# Side-chain swaps in a minibinder against a nitroreductase domain

The target is a nitroreductase domain-containing protein from the Terrabacteria group.

Target sequence: MNETTKVIKSRRSIRQYKAKPVSDSDMETIMDAAIHAPNAQNLQTWHFAVVQNKQLIDNMVDIIKENIIKSGPPFLVERAKSPDYHTFHHAPVVIFITGDPASRFVQIDCGAALQTIALAAESFNIGTCPVASSVFLFESDKGKDIKKQIGIPDGYSFMCSLAMGYPEGEKPPTPPRKKEVIKYTK

Starting binder: MSEESRKLLAIVESMLEYAEKVLSKEEIEFLERVRDDLKENGTASPDDAEEVRELKDEVYYRYMEL

Modelled complex:
């Protein structure tokens, strides 16, 4: 098993993070990997908002909680009210992945970029968690102001976000993988 | 039924409505039984109520995270 397949098998979604920041050098290397992900026709109709400011991240969580509590389904509301709730698991870095909804393959392109970021981070022993609940950030005027502040282009739609940081504690076990979803025709 | 039981029912019904695709067959059957107990008897056992509360936290991650 080579280094690439080791990294692929070792990556787990991480939900406990150290406060230790990710270095500028590692962030630059990881985000350079992101833009090398394949994308349809090389249109590059994606955007990566890298947020490293703790106070801004915590403010975004407050807005997300407020928006979920106001209008979310009950099981989300009750989770958002929990005193230990933090949308990004207290990660020191959050990356918003957005793209042009007019681009036919934008969701596939952004999914490829998301996993490329996660594997590049894993190769530095930096953990990640893909977080979709951050979409609730954009359901209020406060959240739309944040969208502008972090540079998300007008007309770009949310695809996913990624919590990122050094893992705290033990890595979760890998759940069973079904090999029967693979069919070889020889 | 009590306020706690009404809240529990709303949590259960919202998982069945929005999160069914991230539930196992066994989890769906459990939630359906708890829903029926709440609707018919106005309450669920303390053990079932605690299991619902634990399940909702895990279902949040399955529904909102990868």
């Amino acid at each position: 098993m080579n280094e690439t397949t080791k990294v692929i098998k070792s990556r787990r979604s991480i939900r406990q993070y150290k406060a230790k920041p990710v270095s500028d050098s590692d962030m630059e290397t990881i985000m350079d990997a992101a833009i090398h992900a394949p994308n349809a026709q090389n249109l590059q109709t994606w955007h990566f908002a890298v947020v490293q400011n703790k106070q801004l991240i915590d403010n975004m969580v407050d807005i997300i909680k407020e928006n979920i509590i106001k209008s979310g389904p009950p099981f989300l509301v009750e989770r958002a009210k929990s005193p230990d709730y933090h949308t990004f698991h207290h990660a020191p870095v959050v990356i918003f992945i957005t793209g042009d909804p007019a681009s036919r393959f934008v969701q596939i392109d952004c999914g490829a970029a998301l996993q490329t970021i996660a594997l590049a981070a894993e190769s530095f022993n930096i953990g990640t968690c893909p977080v979709a609940s951050s979409v609730f950030l954009f359901e209020s005027d406060k959240g739309k102001d944040i969208k502008k502040q972090i540079g998300i282009p007008d007309g770009y739609s949310f695809m996913c976000s990624l919590a990122m940081g050094y893992p705290e504690g033990e890595k979760p076990p890998t759940p069973p993988r079904k090999k029967e979803v693979i069919k070889y025709t020889k | 039924m009590s306020e706690e039981s009404r809240k529990l029912l709303a949590i259960v019904e919202s998982m069945l409505e929005y999160a069914e695709k991230v539930l196992s067959k066994e989890e769906i059957e459990f939630l359906e039984r708890v829903r029926d107990d709440l609707k018919e008897n106005g309450t669920a056992s303390p053990d079932d109520a605690e299991e619902v509360r634990e399940l909702k936290d895990e279902v949040y991650y399955r529904y909102m995270e990868l």

Nothing was measured in a lab: the structures are computer predictions, and every effect was judged from them.

## Round 1: binder Asp57

Histidine went in place of Asp57, in helix 3. The starting design, the first incumbent, had no reliable placement on the target, so the aspartate had no definite partners.

With histidine there, binding was predicted to be poorer. The swap traded a negative charge for a mostly neutral ring, but the variant was also unplaced, so no contact explained the drop.

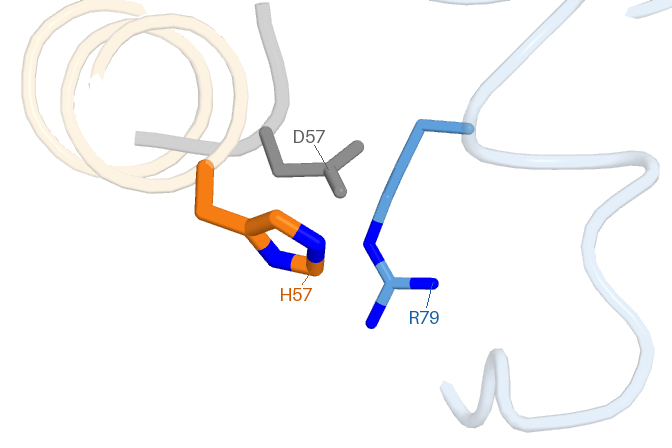
Histidine in place of Asp57 near target Arg79, with the old side chain gray, the new one orange and target residues blue. The close-ups each come from a single predicted structure, whose polar contacts are dashed; the text counts only contacts that most of the models share.

## Round 2: binder Glu65

Tyrosine went in place of Glu65, in the binder's C-terminal tail, where the glutamate had no established contacts.

The prediction amounted to a setback. A bulky aromatic ring had replaced a flexible acid without giving the binder a dependable position.

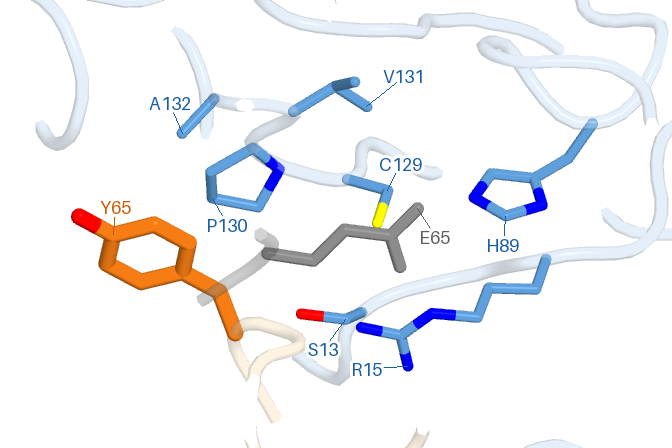
Tyrosine in place of Glu65, with target residues including Arg15, His89 and Val131.

## Round 3: binder Glu65

The same unplaced glutamate was swapped again, with isoleucine in place of Glu65.

The isoleucine variant showed poorer predicted binding than the incumbent. Its docking remained uncertain, so a branched hydrocarbon had done no more than a ring to anchor the tail.

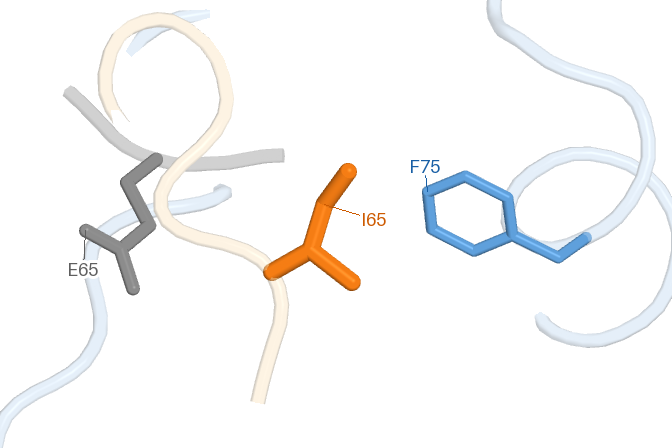
Isoleucine in place of Glu65 with target Phe75, the old binder laid onto the new pose.

## Round 4: binder Tyr63 and Glu65

This round put phenylalanine in place of Tyr63, in helix 3, and glutamine in place of Glu65. Neither original had a known partner.

Against the incumbent, the pair came out worse in the prediction. One swap removed a hydroxyl and the other a charge; with no trustworthy complex, their effects could not be separated.

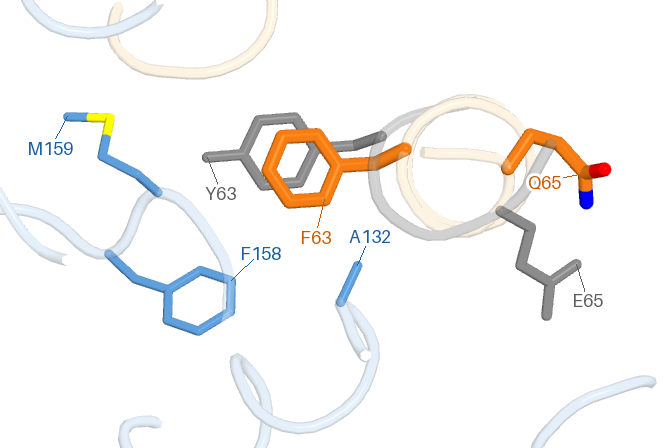
Phenylalanine in place of Tyr63 and glutamine in place of Glu65 with target Ala132, Phe158 and Met159, the old binder laid onto the new pose.

## Round 5: binder Ile11 and Leu66

Leucine went in place of Ile11, in helix 1, and glutamate in place of Leu66, the last residue. Neither had assignable contacts.

Predicted affinity after the two swaps was reduced. The first only moved a branch point, while the second added charge to the chain's end, but no credible arrangement emerged to show which mattered.

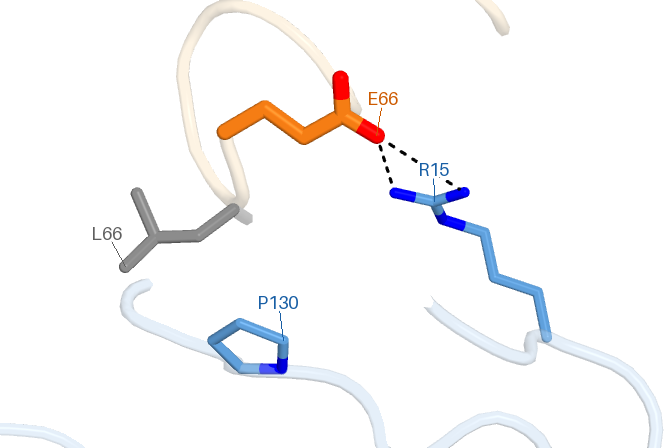
Glutamate in place of Leu66, with target Arg15 and Pro130.

## Round 6: binder Ala10 and Glu65

Valine went in place of Ala10, in helix 1, and serine in place of Glu65, both still without defined partners.

After these swaps, the expected affinity was lower and the binder remained unplaced. Valine suits a helix less well than alanine, and serine lacks glutamate's reach and charge, so either might have contributed.

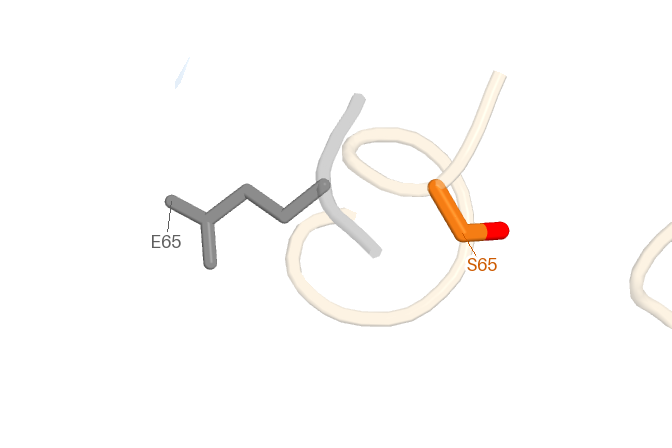
Serine in place of Glu65, the old binder laid onto the new pose, with no target residue close enough to draw.

## Round 7: binder Tyr61

Methionine went in place of Tyr61, a helix 3 residue with no dependable contacts in the incumbent.

With methionine present, binding was expected to be poorer. The flexible side chain found no reliable site, leaving the cause open.

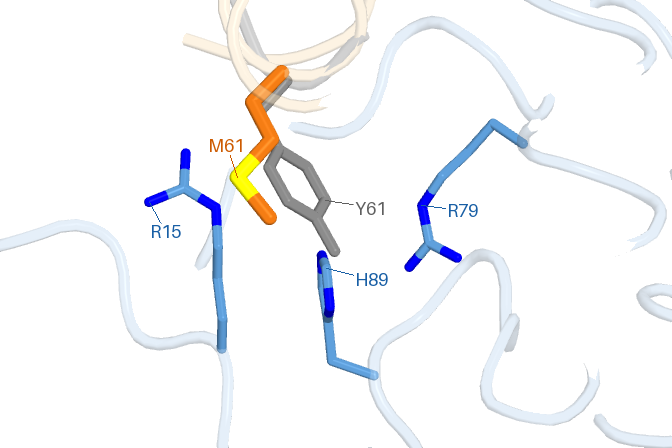
Methionine in place of Tyr61, with target Arg15, Arg79 and His89.

## Round 8: binder Glu65

Aspartate went in place of Glu65, keeping the charge of the unplaced glutamate on a side chain one carbon shorter.

In sum, this was a predicted setback, again without a clear binding mode. Keeping the charge was apparently not enough, which suggested that length might matter too.

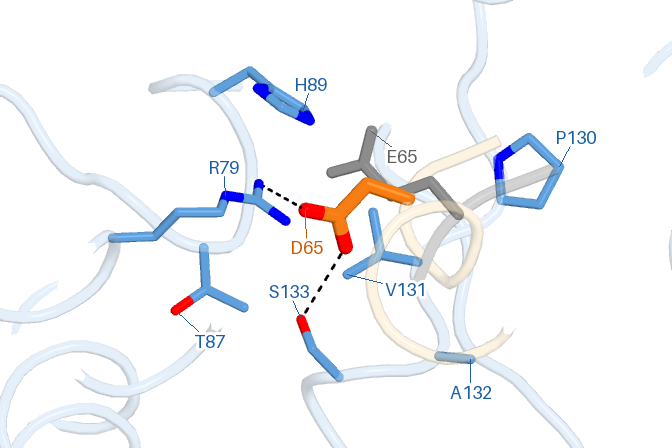
Aspartate in place of Glu65, with target residues including Arg79, His89 and Val131.

## Round 9: binder Ser14

Glutamate went in place of Ser14, a small polar residue in helix 1 with no identifiable partner.

The glutamate variant showed weaker computed binding. It added bulk and charge, but its position was too uncertain to blame a particular clash or repulsion.

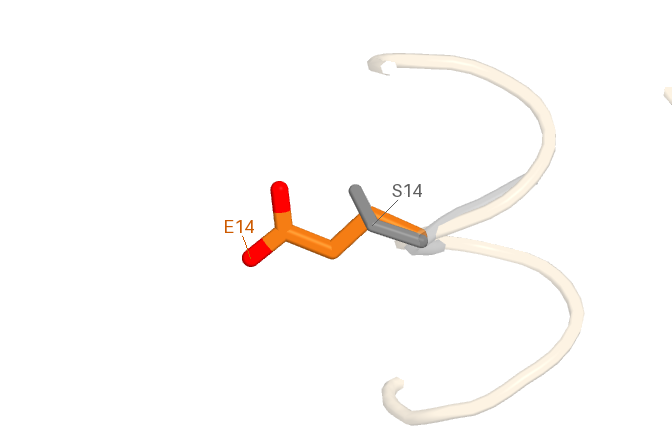
Glutamate in place of Ser14, the old binder laid onto the new pose, with no target residue close enough to draw.

## Round 10: binder Met64 and Leu66

Valine went in place of Met64, at the end of helix 3, and phenylalanine in place of Leu66. Neither had a settled place on the target.

Compared with the incumbent, the prediction was worse. Both positions stayed hydrophobic while changing shape, and no reliable contacts appeared to explain the loss.

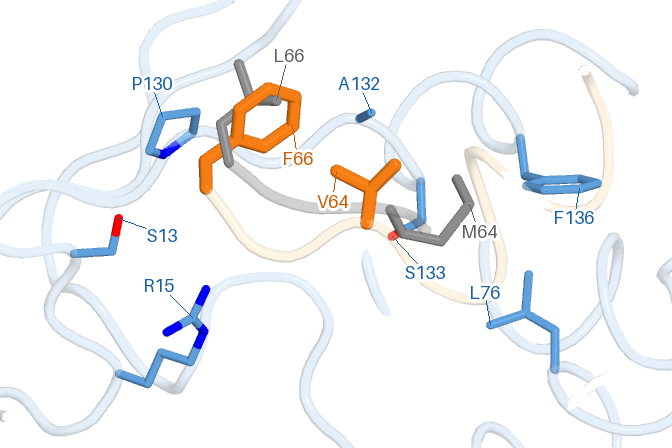
Valine in place of Met64 and phenylalanine in place of Leu66, with target residues including Pro130, Ala132 and Ser133.

## Round 11: binder Lys7 and Asp57

This round put glutamate in place of Lys7, in helix 1, and proline in place of Asp57. Neither original had firm contacts.

Modelled affinity was reduced, and the docking stayed unresolved. Proline lacks the backbone NH that a helix needs and may have distorted helix 3, though the charge reversal could also have contributed.

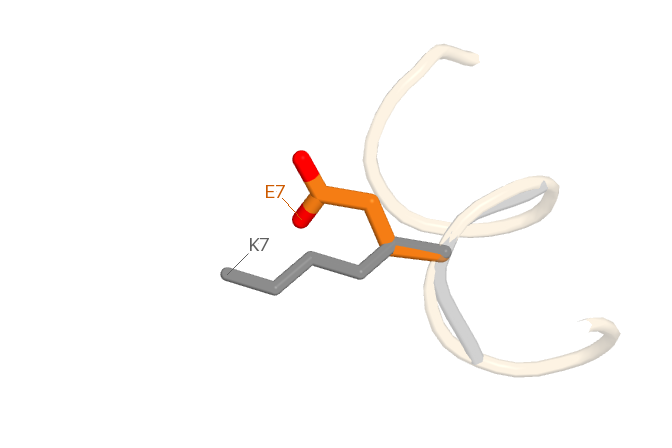
Glutamate in place of Lys7, the old binder laid onto the new pose, with no target residue close enough to draw.

## Round 12: binder Met64

Glutamine went in place of Met64, which still had no defined partner.

After the swap, predicted affinity was lower. Glutamine is similar in length but polar, so hydrophobic character may have counted here, although the variant gave no trustworthy contacts to confirm it.

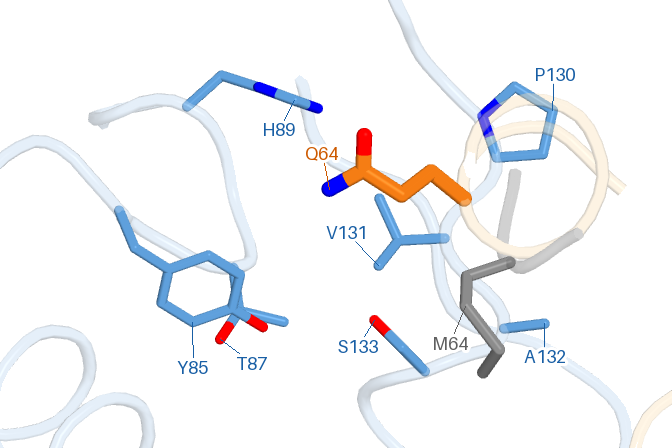
Glutamine in place of Met64, with target residues including Tyr85, Ala132 and Ser133.

## Round 13: binder Lys56 and Leu66

Valine went in place of Lys56, in helix 3, and alanine in place of Leu66. Neither old side chain had an established contact.

With both swaps made, binding was predicted to be far better, and this design became the incumbent.

The binder now had a definite position. Val56 rested against target Phe75, Glu78 and Arg79. Ala66 lay against target Pro130 and made backbone hydrogen bonds to it and to target Ser13.

A compact hydrophobic side chain plausibly suited Phe75 better than lysine did, and avoided a positive charge beside Arg79. The small alanine may have let the tail's backbone approach the strand carrying Pro130. Neither swap was tested alone, so the credit belonged to the pair.

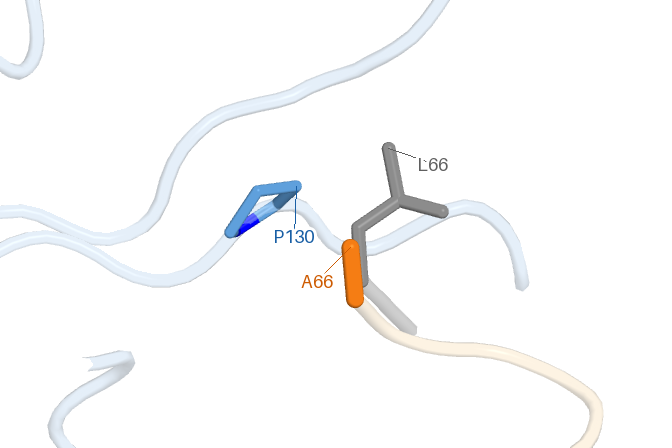
Alanine in place of Leu66, with target Pro130.

## Round 14: binder Met64

Lysine went in place of Met64. In the new incumbent, the methionine nestled against target Leu76, Ala132 and Ser133, and its backbone was hydrogen-bonded to that of Ala132.

The predicted result was a large setback. The binder lost its well-defined position altogether. A charged amine was probably costly against this largely nonpolar patch, consistent with the earlier loss for polar glutamine.

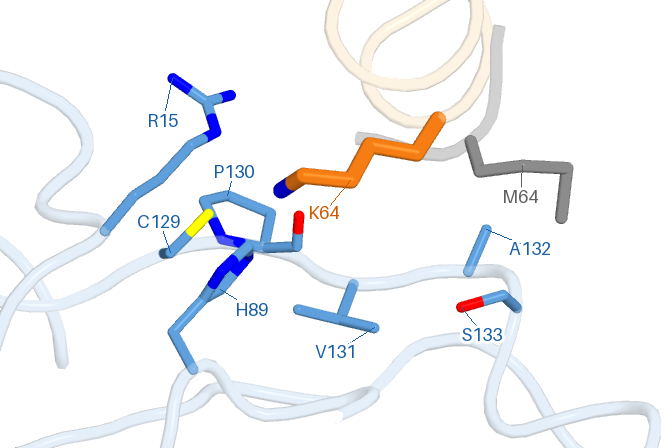
Lysine in place of Met64 with target residues including Val131, Ala132 and Ser133, the variant laid onto the earlier design's pose.

## Round 15: binder Val56 and Tyr61

Tyrosine went in place of Val56 and aspartate in place of Tyr61. The valine had touched target Phe75, Glu78 and Arg79, while Tyr61 lay against target Arg15 and His89 and hydrogen-bonded to Arg79.

The double variant showed far poorer predicted binding, and it no longer docked convincingly. A ring might have overfilled the valine's space, or the short acid might have lost useful packing despite the nearby arginines. The round could not distinguish these possibilities.

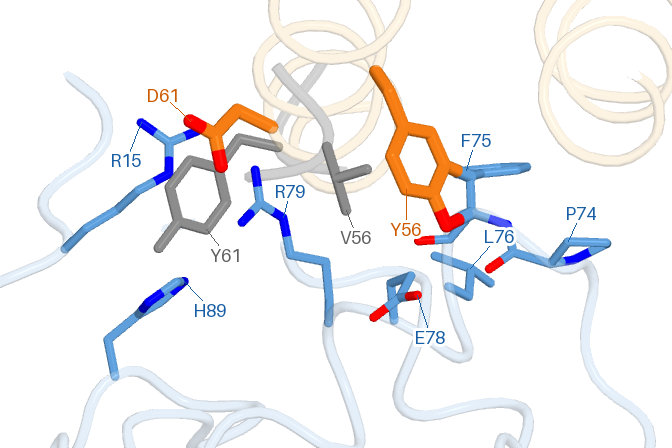
Tyrosine in place of Val56 and aspartate in place of Tyr61, with target residues including Arg15, Phe75, Arg79 and His89.

## Round 16: binder Ser14 and Val59

Threonine went in place of Ser14 and leucine in place of Val59, in helix 3. The serine had touched target Pro74 and hydrogen-bonded to the backbone of Phe75; the valine leaned on Phe75.

Set against the incumbent, this design was predicted to be far worse.

Yet Thr14 kept the serine's contacts and added target Pro73, while Leu59 still touched Phe75. The contacts therefore did not explain the loss. Each swap added a carbon near Phe75, so crowding from one or both was possible.

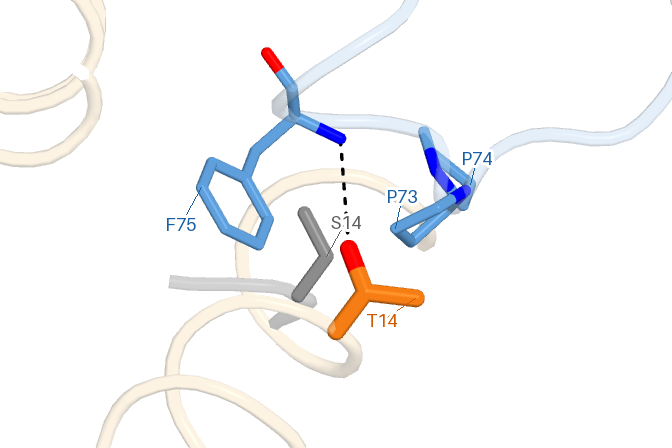
Threonine in place of Ser14, with target Pro73, Pro74 and Phe75.

## Round 17: binder Tyr61

Isoleucine went in place of Tyr61, whose ring had rested on target Arg15 and His89 and which also formed a hydrogen bond to target Arg79.

Predicted affinity improved, and the variant took over as the incumbent, carrying Val56 and Ala66 with it.

Ile61 touched only Arg15, so the gain came despite lost contacts. A compact, branched side chain may have fitted the arginine's hydrocarbon stem more comfortably than the ring. Hydrophobicity alone was a doubtful explanation, since methionine had fared worse here, albeit in the unplaced starting design.

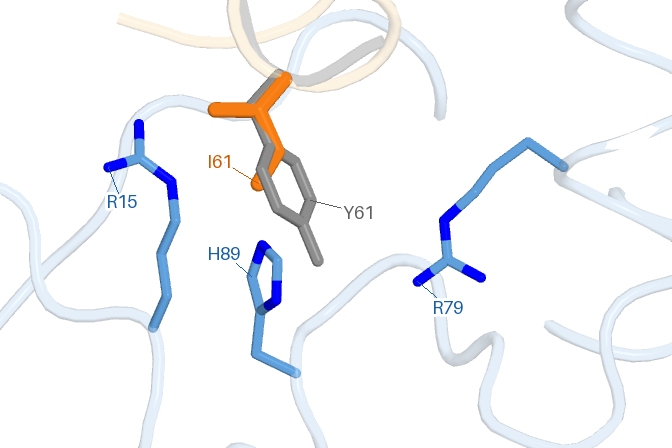
Isoleucine in place of Tyr61, with target Arg15, Arg79 and His89.

## Round 18: binder Glu65

Glutamine went in place of Glu65, this time alone. In the incumbent, the glutamate formed a salt bridge with target Arg15, hydrogen-bonded to His89, and lay against His89, Cys129 and Val131.

After this swap, computed affinity was far lower. Gln65 held no persistent contact with the target, and binder Ala66 lost its backbone hydrogen bond to Pro130.

Glutamine is nearly the same shape, so the charge was probably what pinned the tail. Together with the earlier losses for tyrosine, isoleucine and aspartate, this suggested a need for both charge and reach.

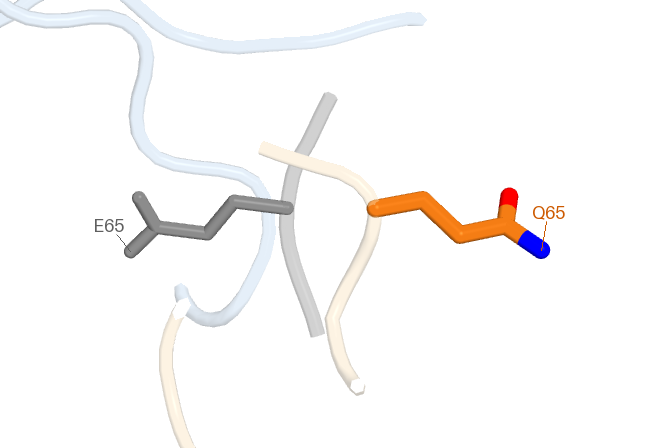
Glutamine in place of Glu65, the old binder laid onto the new pose, with no target residue close enough to draw.

## The best design and what the target favored

The best design came from round 17, with valine in place of Lys56, isoleucine in place of Tyr61 and alanine in place of Leu66. Its interface was confidently modelled, and its predicted binding was far better than the start's.

Final binder: MSEESRKLLAIVESMLEYAEKVLSKEEIEFLERVRDDLKENGTASPDDAEEVRELVDEVYIRYMEA

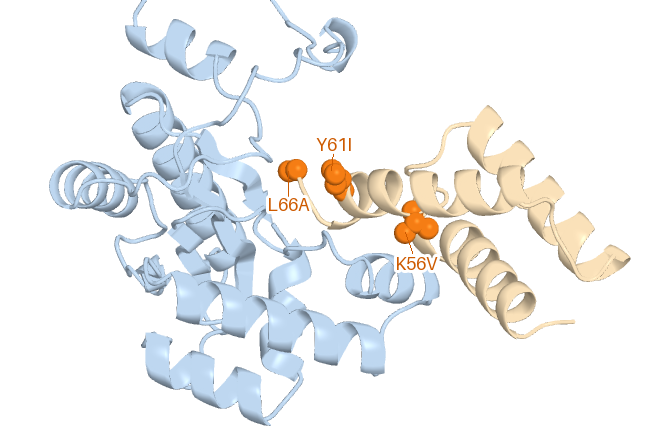
The whole final complex, with the target pale blue, the binder pale orange and the side chains that differ from the start as orange spheres.

The predictions favored a hydrophobic surface around target Pro73, Pro74 and Phe75. Binder Ala10, Ile11, Met15 and Tyr18 supplied it from helix 1, and Val56, Val59 and Tyr63 from helix 3, while Ser14 bonded to the Phe75 backbone.

Alongside, binder Arg53 and Asp57 formed salt bridges with target Glu78 and Arg79, respectively. Binder Tyr60 lay against target Leu76 and Arg79 and hydrogen-bonded to Tyr85 and Ser133. Arg53 and Tyr60 were never varied, so their importance rested on contacts alone.

Toward the C-terminus, the predictions favored compact isoleucine at 61 against target Arg15, methionine at 64 against Ala132 and Ser133, and a full-length acid at 65 reaching Arg15 and His89. Alanine at 66, introduced together with Val56, accompanied backbone hydrogen bonds to target Ser13, Arg15 and Pro130.

The predictions argued most clearly against lysine or glutamine at 64 and against removing the charge at 65. They also disfavored replacing Asp57 and, less certainly because those swaps came in pairs, adding bulk near target Phe75 at binder positions 14, 56 and 59.